Changing a helical minibinder against a MIP18 family-like domain

The starting design was an 80-residue minibinder that laid its second and third helices against the loops and short helices of its target, a MIP18 family-like domain-containing protein from the Patescibacteria group.

Target: MAKINIKQIKEKLTEVLDPELNISIVDLGLIYETKQLKNYKISILMTLTSMGCPLISTIEQEIKNKLGELGIPENKIEVKLTFDPPWTMDMMSKRAKAMLGI

Starting design: MSEAERAAAILERLIAEVDRARTRREIERVKEKRPAAKALVDYLERQARGRPSPELMYVIRLFLIFLVRLRQKRERLASQ

Backbone model:
Amino acid sequence: MAKINIKQIKEKLTEVLDPELNISIVDLGLIYETKQLKNYKISILMTLTSMGCPLISTIEQEIKNKLGELGIPENKIEVKLTFDPPWTMDMMSKRAKAMLGI
Amino acid sequence: MSEAERAAAILERLIAEVDRARTRREIERVKEKRPAAKALVDYLERQARGRPSPELMYVIRLFLIFLVRLRQKRERLASQ
Repeated sequence: MAKINIKQIKEKLTEVLDPELNISIVDLGLIYETKQLKNYKISILMTLTSMGCPLISTIEQEIKNKLGELGIPENKIEVKLTFDPPWTMDMMSKRAKAMLGI
Repeated sequence: MSEAERAAAILERLIAEVDRARTRREIERVKEKRPAAKALVDYLERQARGRPSPELMYVIRLFLIFLVRLRQKRERLASQ
């Protein structure tokens, strides 16, 4: 795996949808941090709109599937969940708010 | 019953109203309730002061589901 382009990773993340809302997790403001670690590992810090949500494993797998399209193996992808800071509706992009009519 | 539980019941009813709507007029009547629903959720979120309970997070989730389904239904009925 050659040099990892963080912008390509962030763009690919826009294709990952919340399975109930059908809105990108990026547009929902769920991605707090995306960074490259040692040995070409990618670390993604994210949140959810609901605590204890069973969808985290589904969303994590979709992240890995989408980044796999860039040639990044699953064992090089770490997805971490946090609720600090807690997610708020103001974290949604203008596009997401427009799609929701708010 | 807590405020969050009352809010969840209201939002569940709104989602059901979206699902039941069959005409553009009916869905537009449901849409008219959107500002009040948003005000309720905004109020509860403000009262939590950045530390929403699991119950409030569920209320917010229901609100987002309501908004998505309202948009989808409006689009579907506008195409008829």

On the binder's third helix, Met57, Ile60 and Leu64 covered a largely nonpolar surface that included the target's Leu21, Met51, Phe83, Trp87 and Met92, while Arg61 formed salt bridges to the target's Asp18 and Glu20. The second helix ran past the target's Met89 to its C-terminal tail. All structures and binding changes here were computed, with nothing measured at the bench.

The first candidate combined R61E and F63A, and predicted binding was reduced. Glu61 gave up the salt bridges and a hydrogen bond to the target's Thr49, while Ala63 hardly reached the target's Met89, which the phenylalanine had rested against. An acid facing acids and a loss of nonpolar cover were both plausible costs.

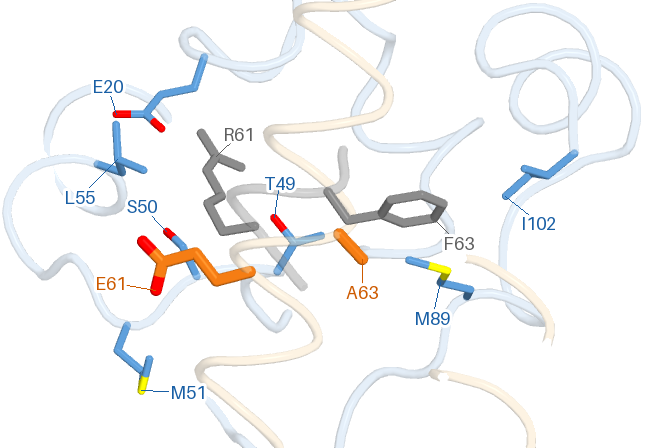
R61E and F63A near the target's Glu20, Thr49, Ser50 and Met89, with old side chains gray, new ones orange and target residues blue. In every panel, a dashed line is a polar contact in that particular model; the description keeps to bonds found in a majority of the models.

With D42R, R61E, F63M and L64M together, predicted binding was much weaker. The complex could not be modelled reliably, so the new contacts were unknown. The changes again removed Arg61, and also replaced the leucine lying against the target's Leu21, Thr49, Trp87 and Met92.

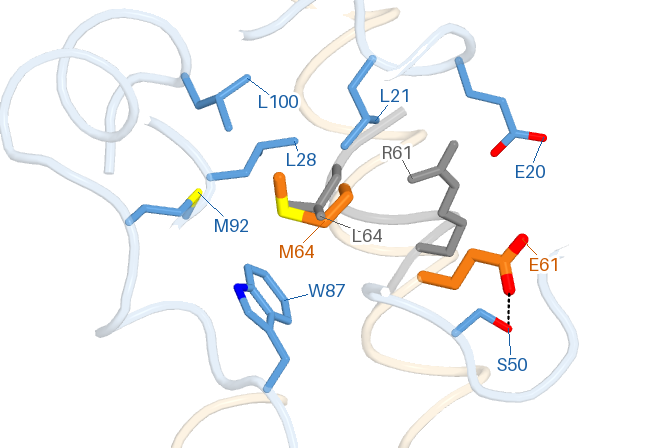
L64M and R61E with the target's Glu20, Leu21, Trp87 and Met92.

M57F with L67A left predicted binding essentially unchanged. Phe57 kept the target's Met51 but traded Ser50 and Phe83 for Thr49. Ala67 still touched the target's Leu100, though it lost Ile102. The starting design remained the baseline, the best so far and the parent of the next candidate.

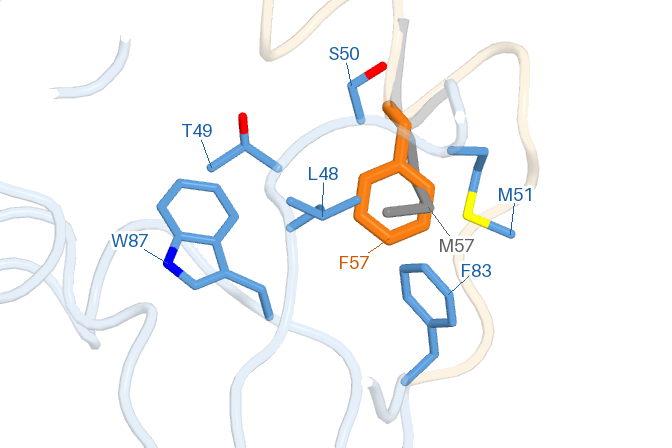
M57F among the target's Thr49, Ser50, Met51 and Phe83.

K38I, on the second helix, improved predicted binding and became the baseline. The lysine had leaned on the target's Ile102, whereas the isoleucine made no consistent contact, so the contacts did not explain the gain. An uncharged side chain may simply have suited the neighborhood of that nonpolar tail.

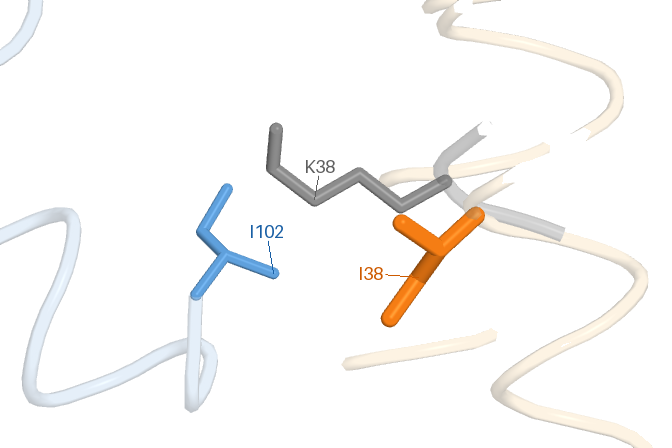
K38I beside the target's Ile102.

Pairing M57F with R61Y had a negative predicted effect. Tyr61 hydrogen-bonded to the target's Asp18 and touched Glu20, Leu21 and Leu55, but lost the salt bridges and the bond to Thr49. Phe57 let go of the target's Met51. A new salt bridge from the binder's Arg69 to the target's Glu20 was apparently too little compensation.

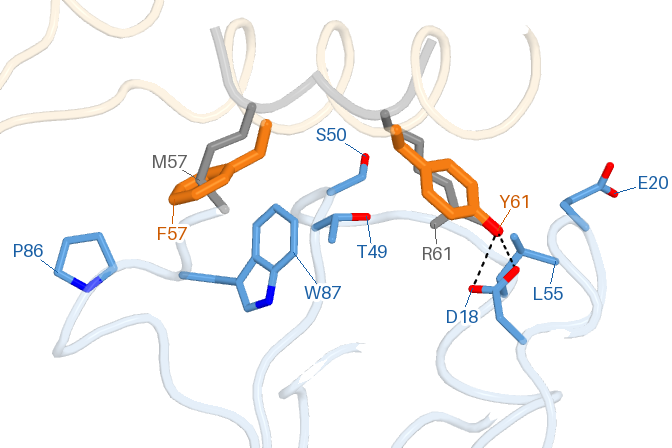
R61Y and M57F with the target's Asp18, Glu20, Thr49 and Ser50.

Y58E, R61E, F63V and R71K sharply reduced predicted binding. No dependable structure emerged. The new glutamates plausibly put negative charge too near the target's acidic loop, but the candidate also shrank Phe63 and replaced the arginine that bonded to the backbone of the target's Met99.

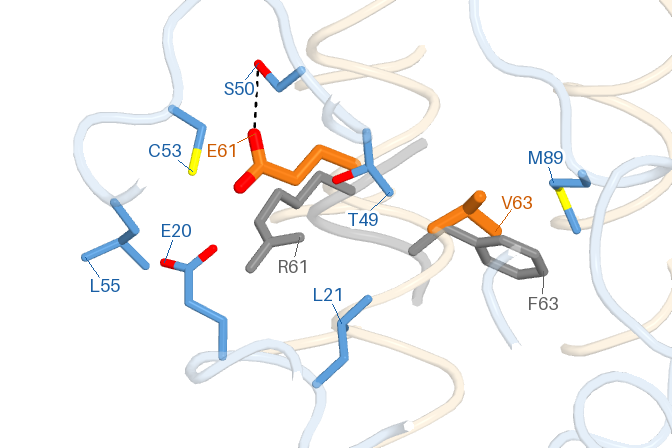
R61E and F63V with the target's Glu20, Thr49 and Met89.

For E45R with L67A, the predicted effect was strongly negative. Arg45 stayed against the target's Met89 and added a salt bridge to Asp90, while Ala67 again lost the target's Ile102. These contacts did not account for so large a drop. L67A had appeared in a neutral pair, which cast suspicion on E45R, although that pair was built on an earlier baseline.

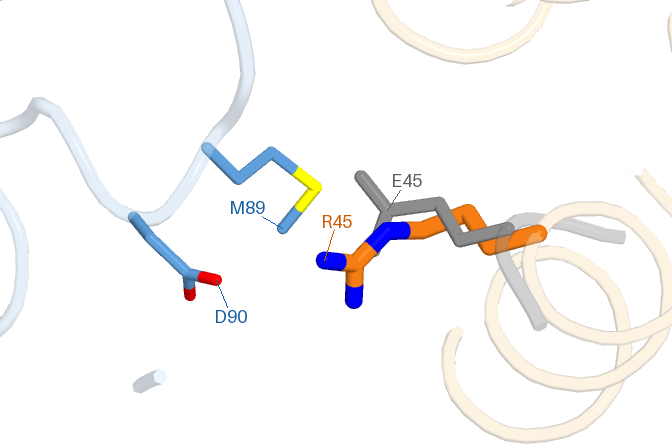
E45R beside the target's Met89 and Asp90.

R34K made no real difference to predicted binding, and the baseline kept its arginine. Lysine made the same hydrogen bond to the backbone of the target's Gly101, suggesting that either long, basic donor could serve.

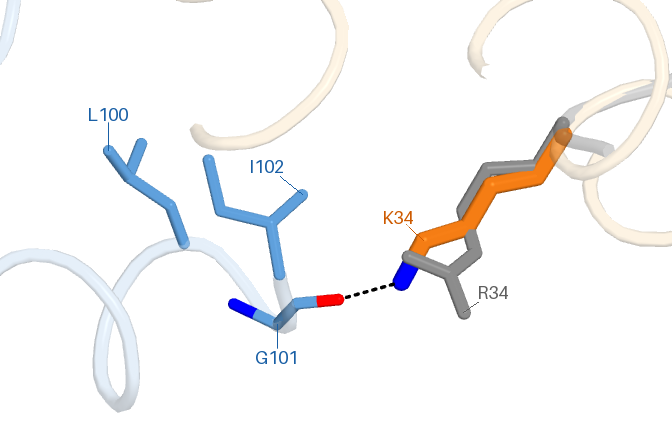
R34K near the target's Leu100, Gly101 and Ile102.

Predicted binding was weaker with Y58R and L67A. The binder's position 58 only grazed the target's Ser50, as tyrosine or as arginine, and Ala67 held the target's Leu100 without reaching Ile102. The smaller footprint may have mattered, but the two changes could not be separated.

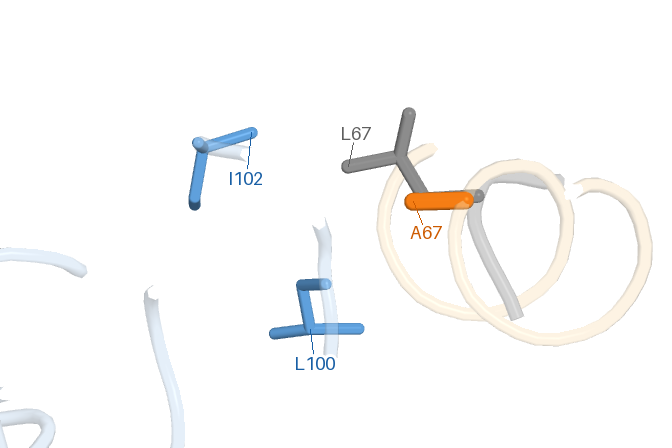
L67A with the target's Leu100 and Ile102.

The combination of G50H, L64Y, V68W and R71L greatly reduced predicted binding, and its placement on the target was uncertain. Leu64 and Val68 had both touched the target's Leu21, and large aromatic rings may not have fitted there. Leucine at 71 also had no side-chain donor for the backbone of the target's Met99.

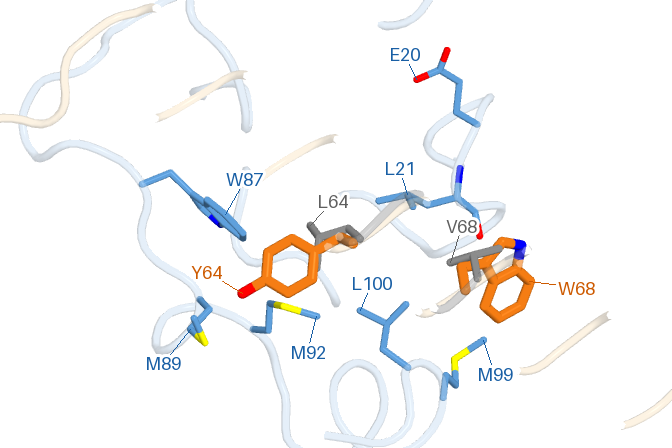
L64Y and V68W with the target's Leu21, Trp87, Met92 and Leu100.

I65T alone had a negative predicted effect. The isoleucine had merely brushed the target's Glu20 and Leu21, and threonine brushed only Leu21. Such faint contacts explained little, though a larger nonpolar side chain may have helped shield the edge of the interface.

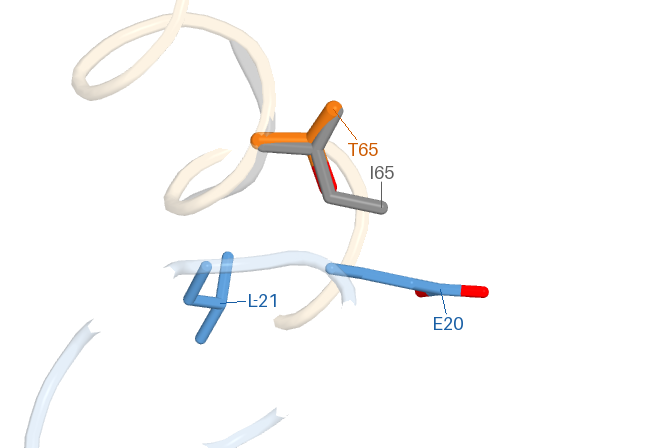
I65T next to the target's Glu20 and Leu21.

When F63M was joined by I65A, predicted binding became far weaker. Met63 still met the target's Met89, and Ala65 only skimmed Leu21. Elsewhere, the binder's Met57 lost the target's Ser50 and Phe83, and its Leu67 lost Ile102. This hinted at a shift along the third helix, and fitted the idea that position 65 needed some bulk.

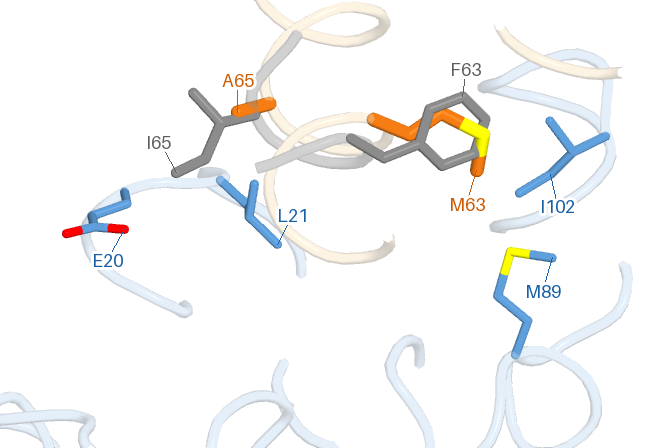
F63M and I65A with the target's Glu20, Leu21, Met89 and Ile102.

E12R, D42Y, S53L and L67A together improved predicted binding, and all four entered the baseline. Where Asp42 had made no lasting contact, Tyr42 lay against the target's Met89 and Asp90 and hydrogen-bonded to Asp90. Arg12 and Leu53 did not engage the target, and Ala67 kept only Leu100. Exchanging an acid near Asp90 for a ring with a hydrogen-bond donor was the most visible explanation, though it was never tested alone.

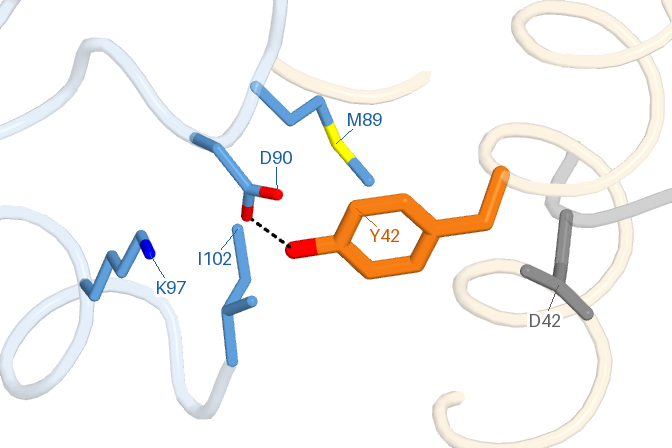
D42Y with the target's Met89, Asp90, Lys97 and Ile102.

A candidate carrying M57W, R61N, A67Y and R71G had much weaker predicted binding, with no trustworthy arrangement of the chains. Tryptophan may have crowded the methionine's site around the target's Thr49, Ser50, Met51 and Phe83. Asparagine may have been too short for Arg61's polar partners, and glycine left no side chain to meet the target's Met99.

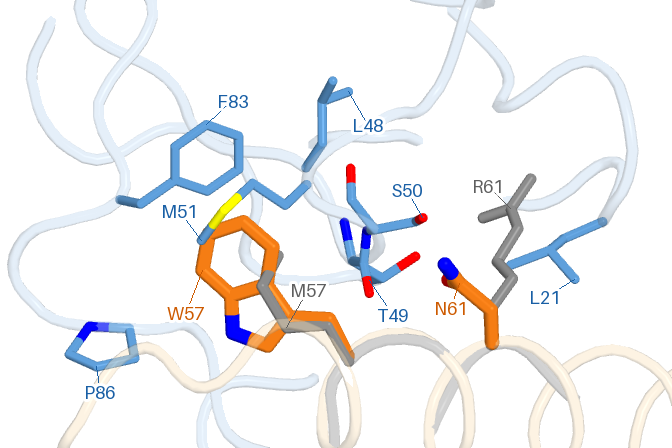
M57W and R61N, overlaid on the baseline's pose, with the target's Leu21, Thr49, Met51 and Phe83.

The predicted effect of R34T, E45L, G50L and I60V was also heavily negative. Thr34 fell away from the target's Gly101, and Leu50 found no regular partner. Leu45 kept the target's Thr88 but lost Met89 and the hydrogen bond to its backbone, which leucine's side chain cannot make. Val60 still touched the target's Trp87, but the binder's Met57 lost Met51 and Phe83.

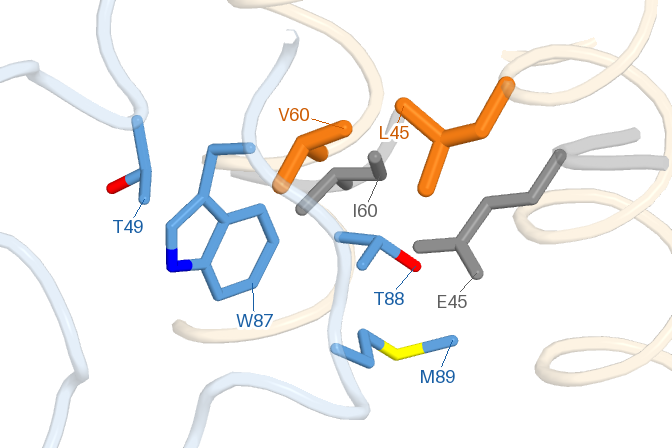
E45L and I60V with the target's Trp87, Thr88 and Met89.

R34Y, I38K, M57F and L64V reduced predicted binding substantially. The modelled complex was too uncertain to show why. The set undid the earlier K38I gain and shortened Leu64, which may have left a gap over the target's Leu21, Trp87 and Met92.

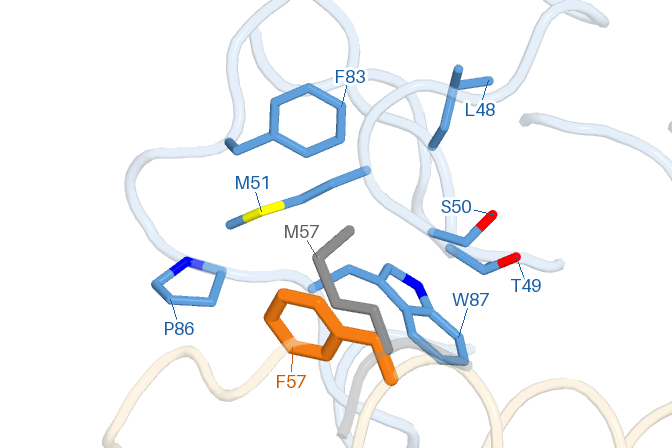
M57F with the target's Thr49, Ser50, Met51 and Phe83.

With I60L and R61H, predicted binding was stronger, and both changes were kept. Leu60 touched the target's Met89 as well as Trp87, where the baseline's isoleucine had reached only Trp87. His61 gave up the salt bridges but hydrogen-bonded to the target's Glu20 and Thr49 and stayed against Ser50. Neither change was isolated, but the pair showed that the modelled interface could do without those salt bridges.

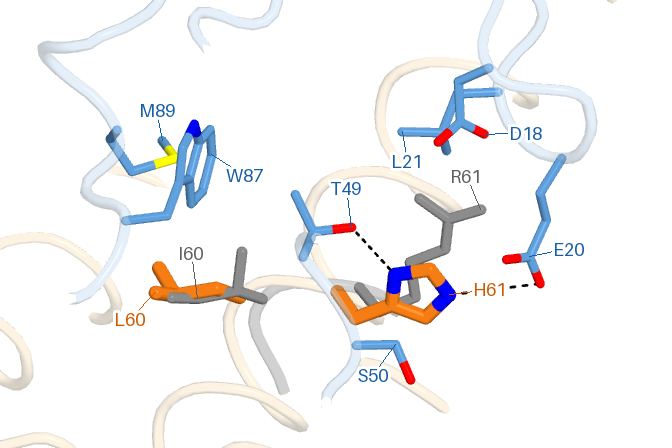
R61H and I60L with the target's Glu20, Thr49, Trp87 and Met89.

That candidate was the best overall, carrying E12R, K38I, D42Y, S53L, I60L, R61H and L67A. Its predicted binding was far stronger than the starting design's, and its interface was modelled with confidence.

Final design: MSEAERAAAILRRLIAEVDRARTRREIERVKEKRPAAIALVYYLERQARGRPLPELMYVLHLFLIFAVRLRQKRERLASQ

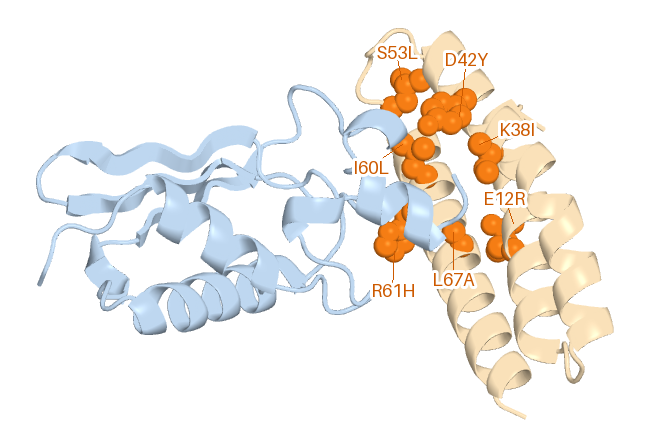
The final complex, with the target pale blue, the binder pale orange and side chains that differ from the start as orange spheres.

For this target, the predictions favor a nonpolar core on the binder's third helix. Met57 covered the target's Met51 and Phe83, Leu60 and Phe63 met Met89, and Leu64 spanned Leu21, Trp87 and Met92, with Val68 alongside. Isoleucine was preferred at 65 despite its light contact, while alanine could be accommodated at 67. Position 61 appeared to want a side chain able to hydrogen-bond with the target's Thr49 while engaging Glu20, as histidine and arginine did.

Around that core, the predictions favor isoleucine over lysine at binder position 38, Tyr42 against the target's Met89 and Asp90, and Glu45 bonding to the Met89 backbone. The target's tail was held by backbone hydrogen bonds from the binder's Arg71 and from position 34, where arginine and lysine both served. They argue against glutamate at 61, arginine or leucine at 45, smaller residues at 63 and 65, and replacing Leu64 or Arg71, although most of those warnings came from candidates with several changes at once.